A binder for this bacterial N-acetyltransferase domain-containing protein has to cover exposed aromatic and aliphatic side chains while accommodating the charged and hydroxyl-bearing residues among them. Burying the first kind releases water favorably, but burying the second costs energy unless a new polar partner is supplied. All structures and outcomes here are computational predictions, and none has been measured.

Target sequence: MCLELTYAYEEPEEIRSLFQEYTELLLANEPAFRQYLDLQHYDQETAHPERKYGLPEGRLYLARWDGAAAGCGALRSLDSRRCELKRLYVRPAFRGRRIGEALLRRLLEDARAMGCRAVLLDTLPSLSSALRLYRRFGFYDIPRYNDSPLASTIYLQLDL

Starting binder, a 64-residue minibinder: ETMMERLMKEAPDPKSLYEALLAERARREAAGGSAAAEGGEFSEEEDELIEIALEILFEYLSSQ

This is the structural model for those sequences.
């Protein structure tokens, strides 16, 4: 029983697999869904995560549980005072082991080390354990901070 | 016809599908969710697909 968090930049295939796991599952069940995705554009982000999350202005972690890839999480700088948390994901088979909490703690430590005074995120309106986790860490609701076209998005902030 | 195929007929683009999936999720929650409904109307498998599709579309549309 051993959780390890490492920078994921030298593990491109495992990060790609984690980023695309839900897409592959959905397309296996609903192939027609493919018509809604420009997969070449979408694949660029998953193939080159260092463009958004590369050092020194970003972070990208791979979580391993007993050597198996179990989840990931990412951070990027928005400006001199704010960081954004992205891509927090734990594989279903590894849920219930506080891996998401461990990833979040590490990303918040790094946000402080990067000089950020706040960490922001946007997320789906949901009853998910992720929203409960964010609230437990003290994230609070804020107004929209990006130009996303998605009207129902929840925007949260944690002051560091 | 699956639930997803039905929604796709009324949603010509990814943003429209995202909104249709949000509305379908809200409708199922207002009806008491899959646990409260008879198993034939709302399946746990369909609820899971709604969540997965929402997450995919959220990431896709937010990355523009």
């Amino acid at each position: 029983m051993c959780l390890e968090l490492t920078y994921a930049y030298e593990e491109p295939e495992e990060i790609r697999s984690l980023f695309q796991e839900y897409t592959e599952l959905l397309l296996a069940n609903e192939p027609a869904f493919r018509q809604y995705l420009d997969l070449q554009h979408y694949d660029q982000e998953t193939a080159h995560p260092e463009r958004k999350y590369g050092l020194p202005e970003g972070r990208l972690y791979l979580a391993r549980w007993d050597g198996a890839a179990a989840g990931c999480g990412a951070l990027r700088s928005l400006d001199s005072r704010r960081c954004e948390l992205k891509r927090l994901y734990v594989r279903p088979a590894f849920r219930g082991r506080r891996i998401g909490e461990a990833l979040l703690r590490r990303l918040l430590e790094d946000a402080r080390a990067m000089g950020c005074r706040a960490v922001l995120l946007d997320t789906l309106p949901s009853l998910s354990s992720a929203l409960r986790l964010y609230r437990r860490f003290g994230f609070y609701d804020i107004p929209r901070y990006n130009d996303s076209p998605l009207a129902s998005t929840i925007y949260l902030q944690l002051d560091l | 016809e699956t639930m997803m195929e039905r929604l796709m007929k009324e949603a010509p683009d990814p943003k429209s599908l995202y909104e249709a999936l949000l509305a379908e999720r809200a409708r199922r929650e207002a009806a008491g969710g899959s646990a409260a409904a008879e198993g034939g109307e709302f399946s746990e498998e369909e609820d899971e697909l709604i969540e997965i599709a929402l997450e995919i579309l959220f990431e896709y549309l937010s990355s523009q």

The binder's first two helices lie against the target's Phe33 and Tyr36, and the second also reaches the loops around target Pro125 and Leu150. Its third helix runs from target Tyr22 and Leu26 toward Leu124 and Arg87. Every mutation is in the binder, and each variant is built on and compared with the incumbent, the best design so far.

Mutating Glu55 to Ile and Phe58 to Ile gives a far poorer predicted binder. In the incumbent, Glu55 lies against the target's Tyr22 and Leu124, while Phe58 rests on target Asp122, Thr123, Leu124, Leu150 and Thr153. The variant cannot be placed reliably, so its contacts are unknown. Isoleucine may be too short to replace the ring, though either mutation could be responsible.

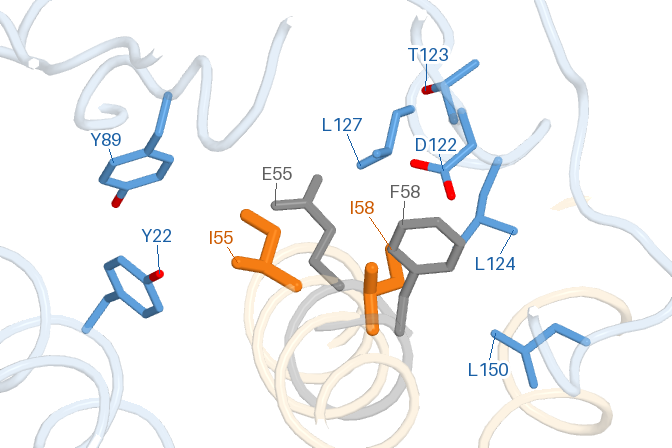
Phe58 to Ile and Glu55 to Ile near target Tyr22, Leu124 and Leu150, with old side chains gray, new ones orange and target residues blue. Throughout, dashed lines are the polar contacts of just the one model drawn; the text counts only contacts that most of the models share.

Leu57 to Tyr ranks much worse. The leucine makes a nonpolar contact with the target's Phe33, and the tyrosine variant has no dependable bound model. One possibility is that its hydroxyl finds neither room nor a hydrogen-bond partner in these greasy surroundings.

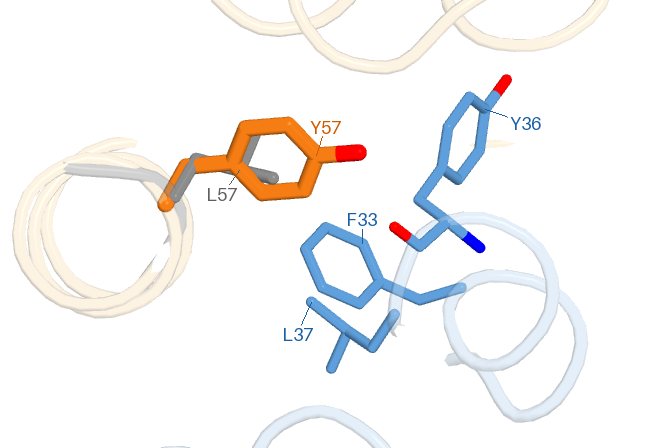
Leu57 to Tyr, laid onto the earlier design's pose, beside target Phe33, Tyr36 and Leu37.

Together, Leu17 to Arg and Arg25 to Gln are predicted to impair binding. Leu17 covers the target's Phe33 and Tyr36, and Arg25 donates a hydrogen bond to the backbone of target Pro125. The new arrangement is uncertain. Putting a charge into the aromatic contact is a plausible cost, but the two effects are not separated.

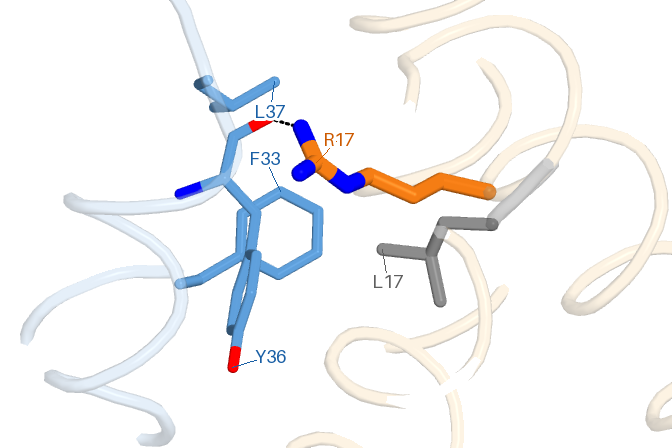
Leu17 to Arg beside target Phe33, Tyr36 and Leu37.

Phe58 to Arg is predicted to diminish binding sharply. A flat, nonpolar ring between the target's Leu124 and Leu150 gives way to a flexible, charged chain, and no convincing complex results. Target Asp122 is nearby, yet any attraction to it apparently fails to repay the lost packing.

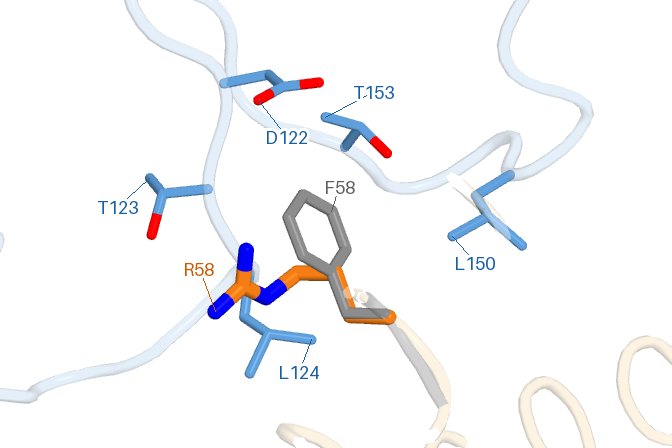
Phe58 to Arg, laid onto the earlier design's pose, among target Asp122, Thr123, Leu124, Leu150 and Thr153.

A variant combining Met8 to Tyr, Ala53 to Pro and Leu61 to Lys ranks far worse. Originally, Met8 nestles against the target's Ala32, Phe33 and Tyr36, Ala53 grazes target Leu26 and Phe33, and Leu61 meets target Leu150. The variant's placement is unresolved. Proline is a natural suspect because it lacks the backbone NH that a helix needs, although the other mutations may contribute.

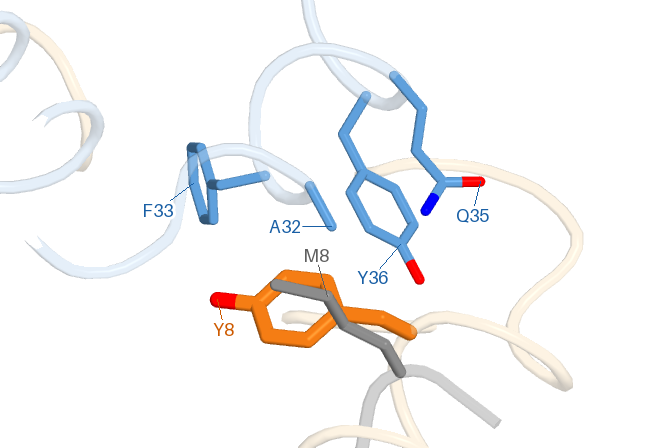
Met8 to Tyr, laid onto the earlier design's pose, near target Ala32, Phe33, Gln35 and Tyr36.

With Met8 to Ile, Lys15 to Arg and Phe58 to Leu, the design is a much poorer predicted binder. These mutations alter the contacts with the target's Phe33, Pro149 and Leu150, respectively, and leave no trustworthy pose. Each keeps its broad chemical class, which suggests that shape matters at one or more of these positions.

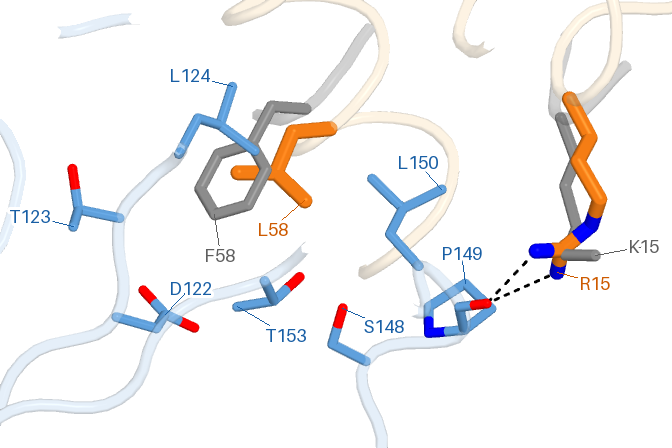
Phe58 to Leu and Lys15 to Arg near target Leu124, Pro149, Leu150 and Thr153.

Leu57 to Phe, Glu59 to Asp and Ser63 to Lys leave the ranking essentially unchanged. Phe57 extends the contact with target Phe33 to Tyr36 and Leu37. Asp59 keeps the salt bridge to the target's Arg87 and hydrogen-bonds to its Tyr42. Lys63 pairs with target Glu45 but also approaches the like charge of Arg87, and binder Thr2 loses its hydrogen bond to target Glu30. Gains and losses may cancel, and the incumbent stays. Since a ring fits at position 57 here, the earlier trouble with tyrosine may lie in its hydroxyl.

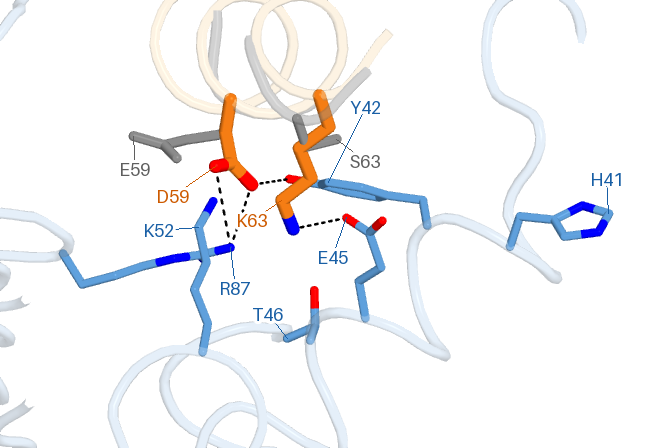
Ser63 to Lys and Glu59 to Asp near target Tyr42, Glu45 and Arg87.

Changing Leu61 to Tyr is predicted to impair binding severely. The leucine sits against the target's Leu150, and where the tyrosine variant would sit is unclear. A large, rigid ring may be too much for the space beside this loop.

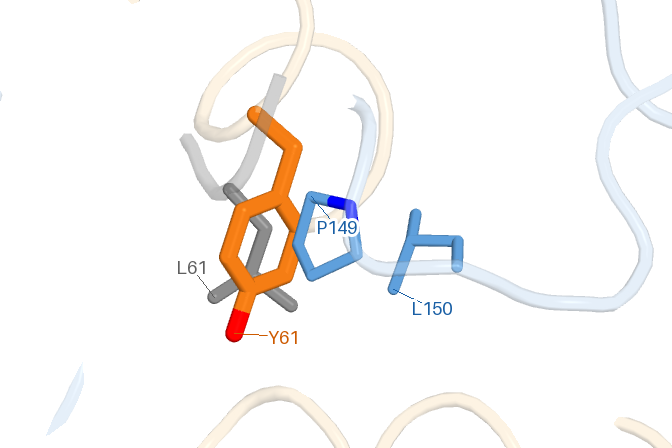
Leu61 to Tyr beside target Pro149 and Leu150.

The pairing of Phe58 to Ile with Tyr60 to Val ranks far below the incumbent. Tyr60 normally lies along the target's Leu37, Asp38 and Tyr42 and hydrogen-bonds to the Asp38 backbone. The variant yields no reliable complex. Both rings become short, β-branched side chains, which probably cover less of the target and also favor a helix less.

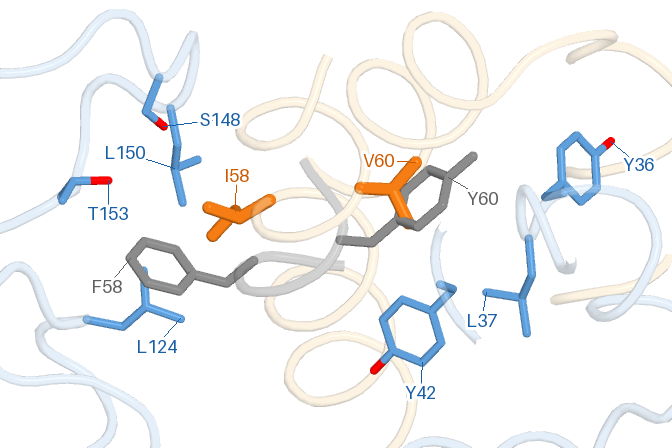
Phe58 to Ile and Tyr60 to Val near target Leu37, Tyr42, Leu124 and Leu150.

Leu49 to Met with Ser62 to Ala makes a poorer predicted binder. Leu49 leans on the target's Asn29, while Ser62 only brushes target Asp122, Ser148 and Leu150. These modest contacts do not explain the decline, and the variant's own cannot be assigned with confidence.

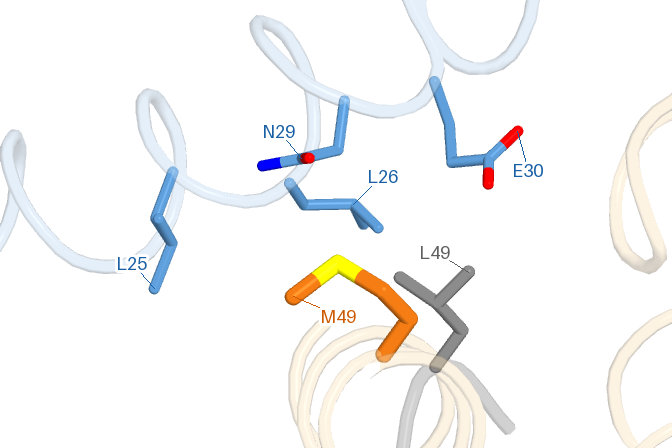
Leu49 to Met near target Leu25, Leu26, Asn29 and Glu30.

Ile56 to Val is predicted to boost binding greatly. Isoleucine touches the target's Tyr22, Thr23, Leu26, Phe33 and Leu37, and valine, one carbon smaller, keeps all of these except Phe33. Binder Met4 now reaches that ring, while binder Leu22 eases away from target Pro125. The likely inference is that isoleucine slightly overfills the pocket and valine lets the helix seat better. This variant becomes the incumbent.

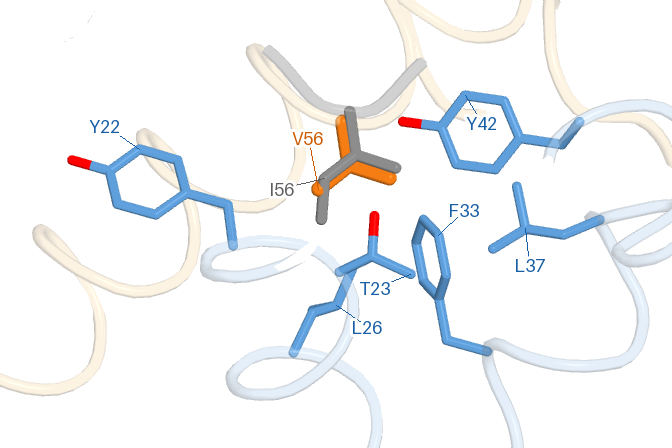
Ile56 to Val among target Tyr22, Thr23, Leu26, Phe33, Leu37 and Tyr42.

Introducing Leu22 to Tyr and Ala53 to Ile gives a much worse ranking. The binder's new Tyr22 packs against target Pro125 and Ser152, which the leucine hardly reached, and Ile53 meets the same target Leu26 and Phe33 as alanine did. Binder Met4 loses its hold on Phe33. The contacts alone do not account for so large a drop, but extra bulk where alanine already fits could strain the interface.

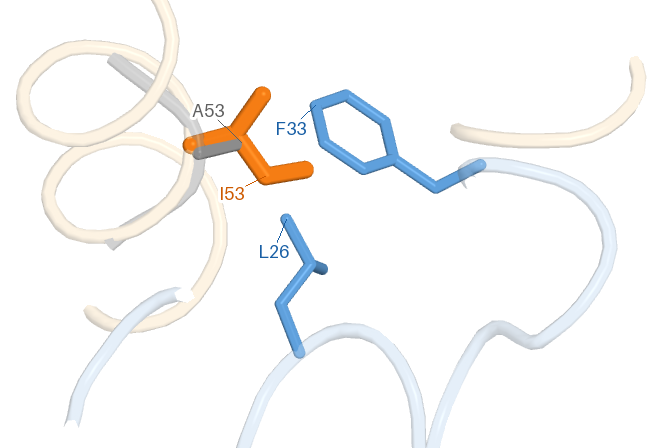
Ala53 to Ile against target Leu26 and Phe33.

Leu17 to Met and Ser62 to Asn jointly make a better predicted binder. Methionine preserves the packing on the target's Phe33 and Tyr36 with a more pliable nonpolar chain. Asn62 forms a hydrogen bond to target Ser148, which serine only skimmed, although a backbone hydrogen bond between binder Met8 and target Tyr36 disappears. Either mutation could supply the gain, and both pass into the new incumbent.

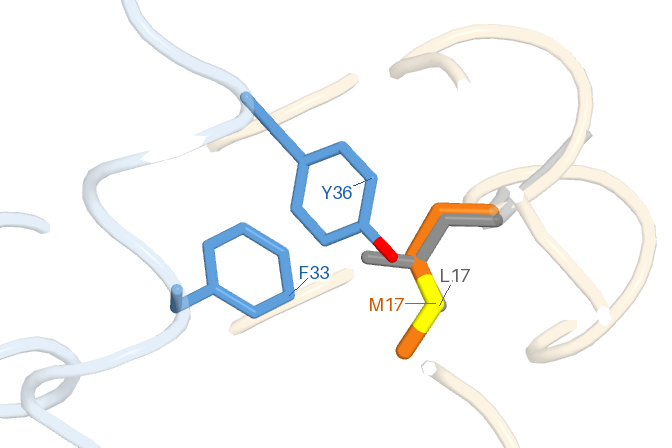
Leu17 to Met against target Phe33 and Tyr36.

Tyr18 to Leu, Glu51 to Thr and Phe58 to Leu are together predicted to diminish binding greatly. Leu18 keeps contact with the target's Leu150 and adds its Leu124, while position 51 stays at the margin. Leu58 retains only Leu124, giving up target Asp122, Thr123, Leu150 and Thr153. The hydrogen bonds from binder Arg25 and Asn62 also vanish. Although it is not isolated here, the shrunken footprint at position 58 offers the readiest explanation.

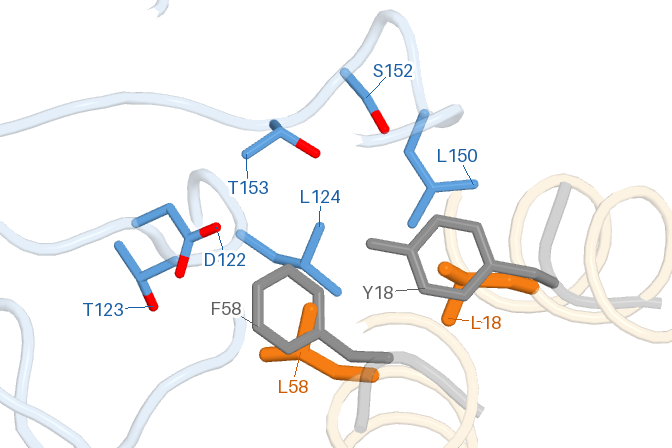
Phe58 to Leu and Tyr18 to Leu near target Asp122, Thr123, Leu124, Leu150 and Thr153.

The variant with Glu5 to Gln, Glu55 to Tyr and Tyr60 to Gln ranks about level with the incumbent and is set aside. Gln5 removes a like-charge encounter with the target's Glu30, and Tyr55 rests on target Tyr22 as glutamate did. Gln60 maintains the packing on target Leu37, Asp38 and Tyr42 and hydrogen-bonds to the backbone of both Tyr36 and Asp38. Binder Phe58, however, slips off target Leu150. A long polar side chain seems able to stand in for the ring at position 60, at least in this combination.

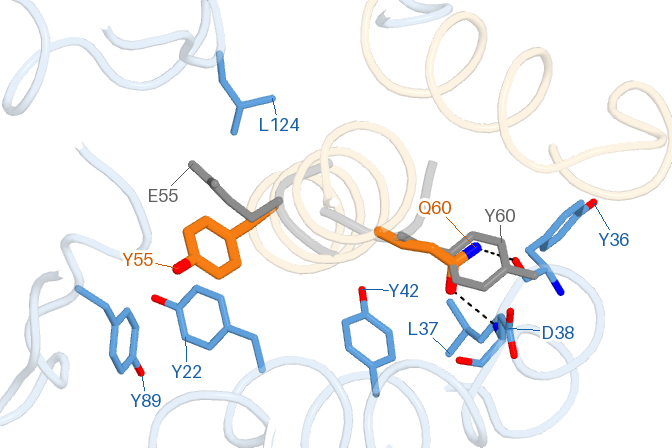
Tyr60 to Gln and Glu55 to Tyr near target Tyr22, Tyr36, Leu37, Asp38 and Tyr42.

Combining Glu5 to Gln, Arg25 to Gln and Leu61 to Gln is predicted to improve binding. Gln5 again relieves the repulsion from the target's Glu30. Gln25 trades the hydrogen bond to the target's Pro125 backbone for one to its Ser126, and Gln61 still lies on target Leu150. Elsewhere, binder Glu19 gains a hydrogen bond to target Ser152, and binder Leu21 and Leu22 settle on target Phe33 and Pro125, while binder Tyr60 loses its bond to the Asp38 backbone. Neutral amides appear to suit these positions, though none can be credited alone. All three join the incumbent, and the tolerance of Gln25 points to Arg17 as the likelier liability in their earlier pairing.

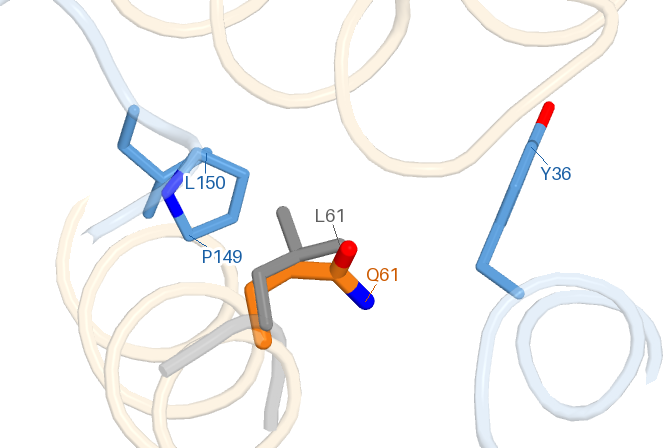
Leu61 to Gln near target Tyr36, Pro149 and Leu150.

Leu22 to Phe plus Tyr60 to Ile produces a far poorer predicted binder. In the incumbent, Leu22 touches the target's Pro125, while Tyr60 hydrogen-bonds to target Thr23 and spreads over Leu37, Asp38, Leu39 and Tyr42. No credible pose emerges for the variant. Isoleucine has no side-chain group to make that bond, and phenylalanine may crowd the proline.

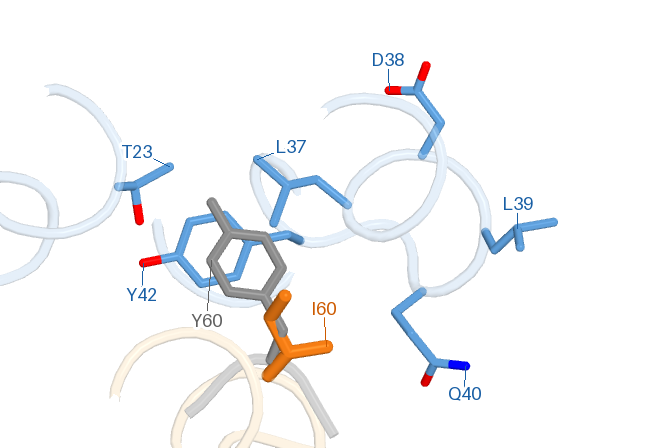
Tyr60 to Ile among target Thr23, Leu37, Asp38, Leu39 and Tyr42.

Ala53 to Tyr and Tyr60 to Trp are predicted to impair binding heavily. Alanine fits closely against the target's Leu26 and Phe33, and Tyr60 already occupies the space between target Thr23 and Tyr42. Enlarging both may keep the helix from seating, but the modeled complex is too uncertain to show a particular clash.

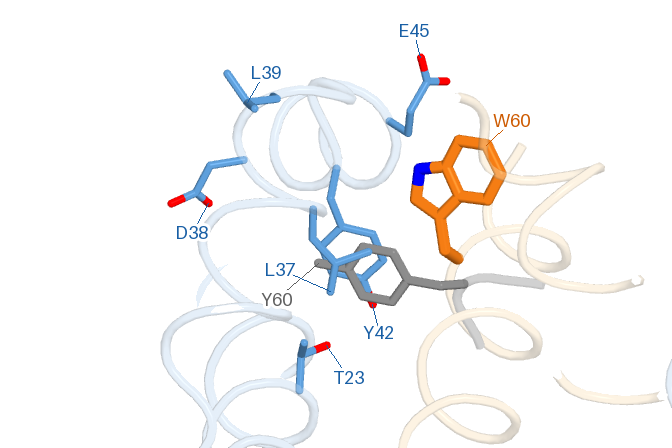
Tyr60 to Trp near target Thr23, Leu37, Asp38, Tyr42 and Glu45.

The best design overall carries Glu5 to Gln, Leu17 to Met, Arg25 to Gln, Ile56 to Val, Leu61 to Gln and Ser62 to Asn. It is a far better predicted binder than the starting design, and its interface is modeled with confidence.

Final sequence: ETMMQRLMKEAPDPKSMYEALLAEQARREAAGGSAAAEGGEFSEEEDELIEIALEVLFEYQNSQ

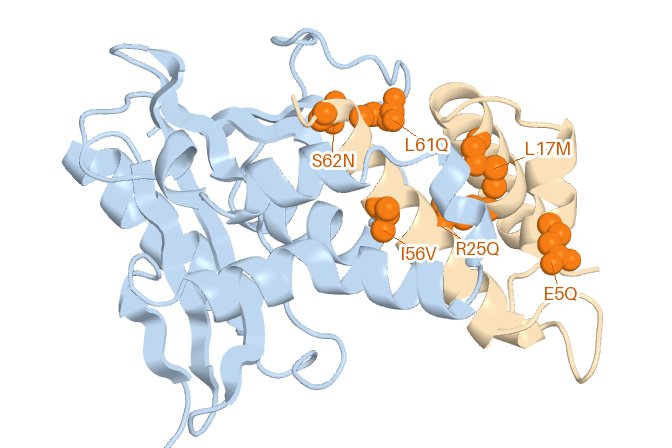
The final complex, with the target pale blue, the binder pale orange and side chains that differ from the start as orange spheres.

For this target, the predictions favor a closely fitted third helix. Binder position 58 is best left as phenylalanine, spanning the target's Leu124, Leu150 and Thr153, since every variant that replaces it ranks far worse. Position 56 prefers valine to isoleucine against target Tyr22, Leu26 and Leu37, and position 53 appears to need the smallness of alanine. The target's Phe33 and Tyr36 are well served by the nonpolar Met8, Met17 and Leu57 of the binder.

Around this core, the predictions favor an acid at binder position 59 facing target Arg87, and a hydrogen-bonding tyrosine or possibly glutamine at 60. Neutral amides suit 5, 25, 61 and 62, although the evidence comes from combined mutations. The clearest things to avoid are tyrosine at 57 or 61 and arginine at 58. With less certainty, the predictions also discourage a charge at 17, rings at 22, proline or bulk at 53, and β-branched residues or tryptophan at 60.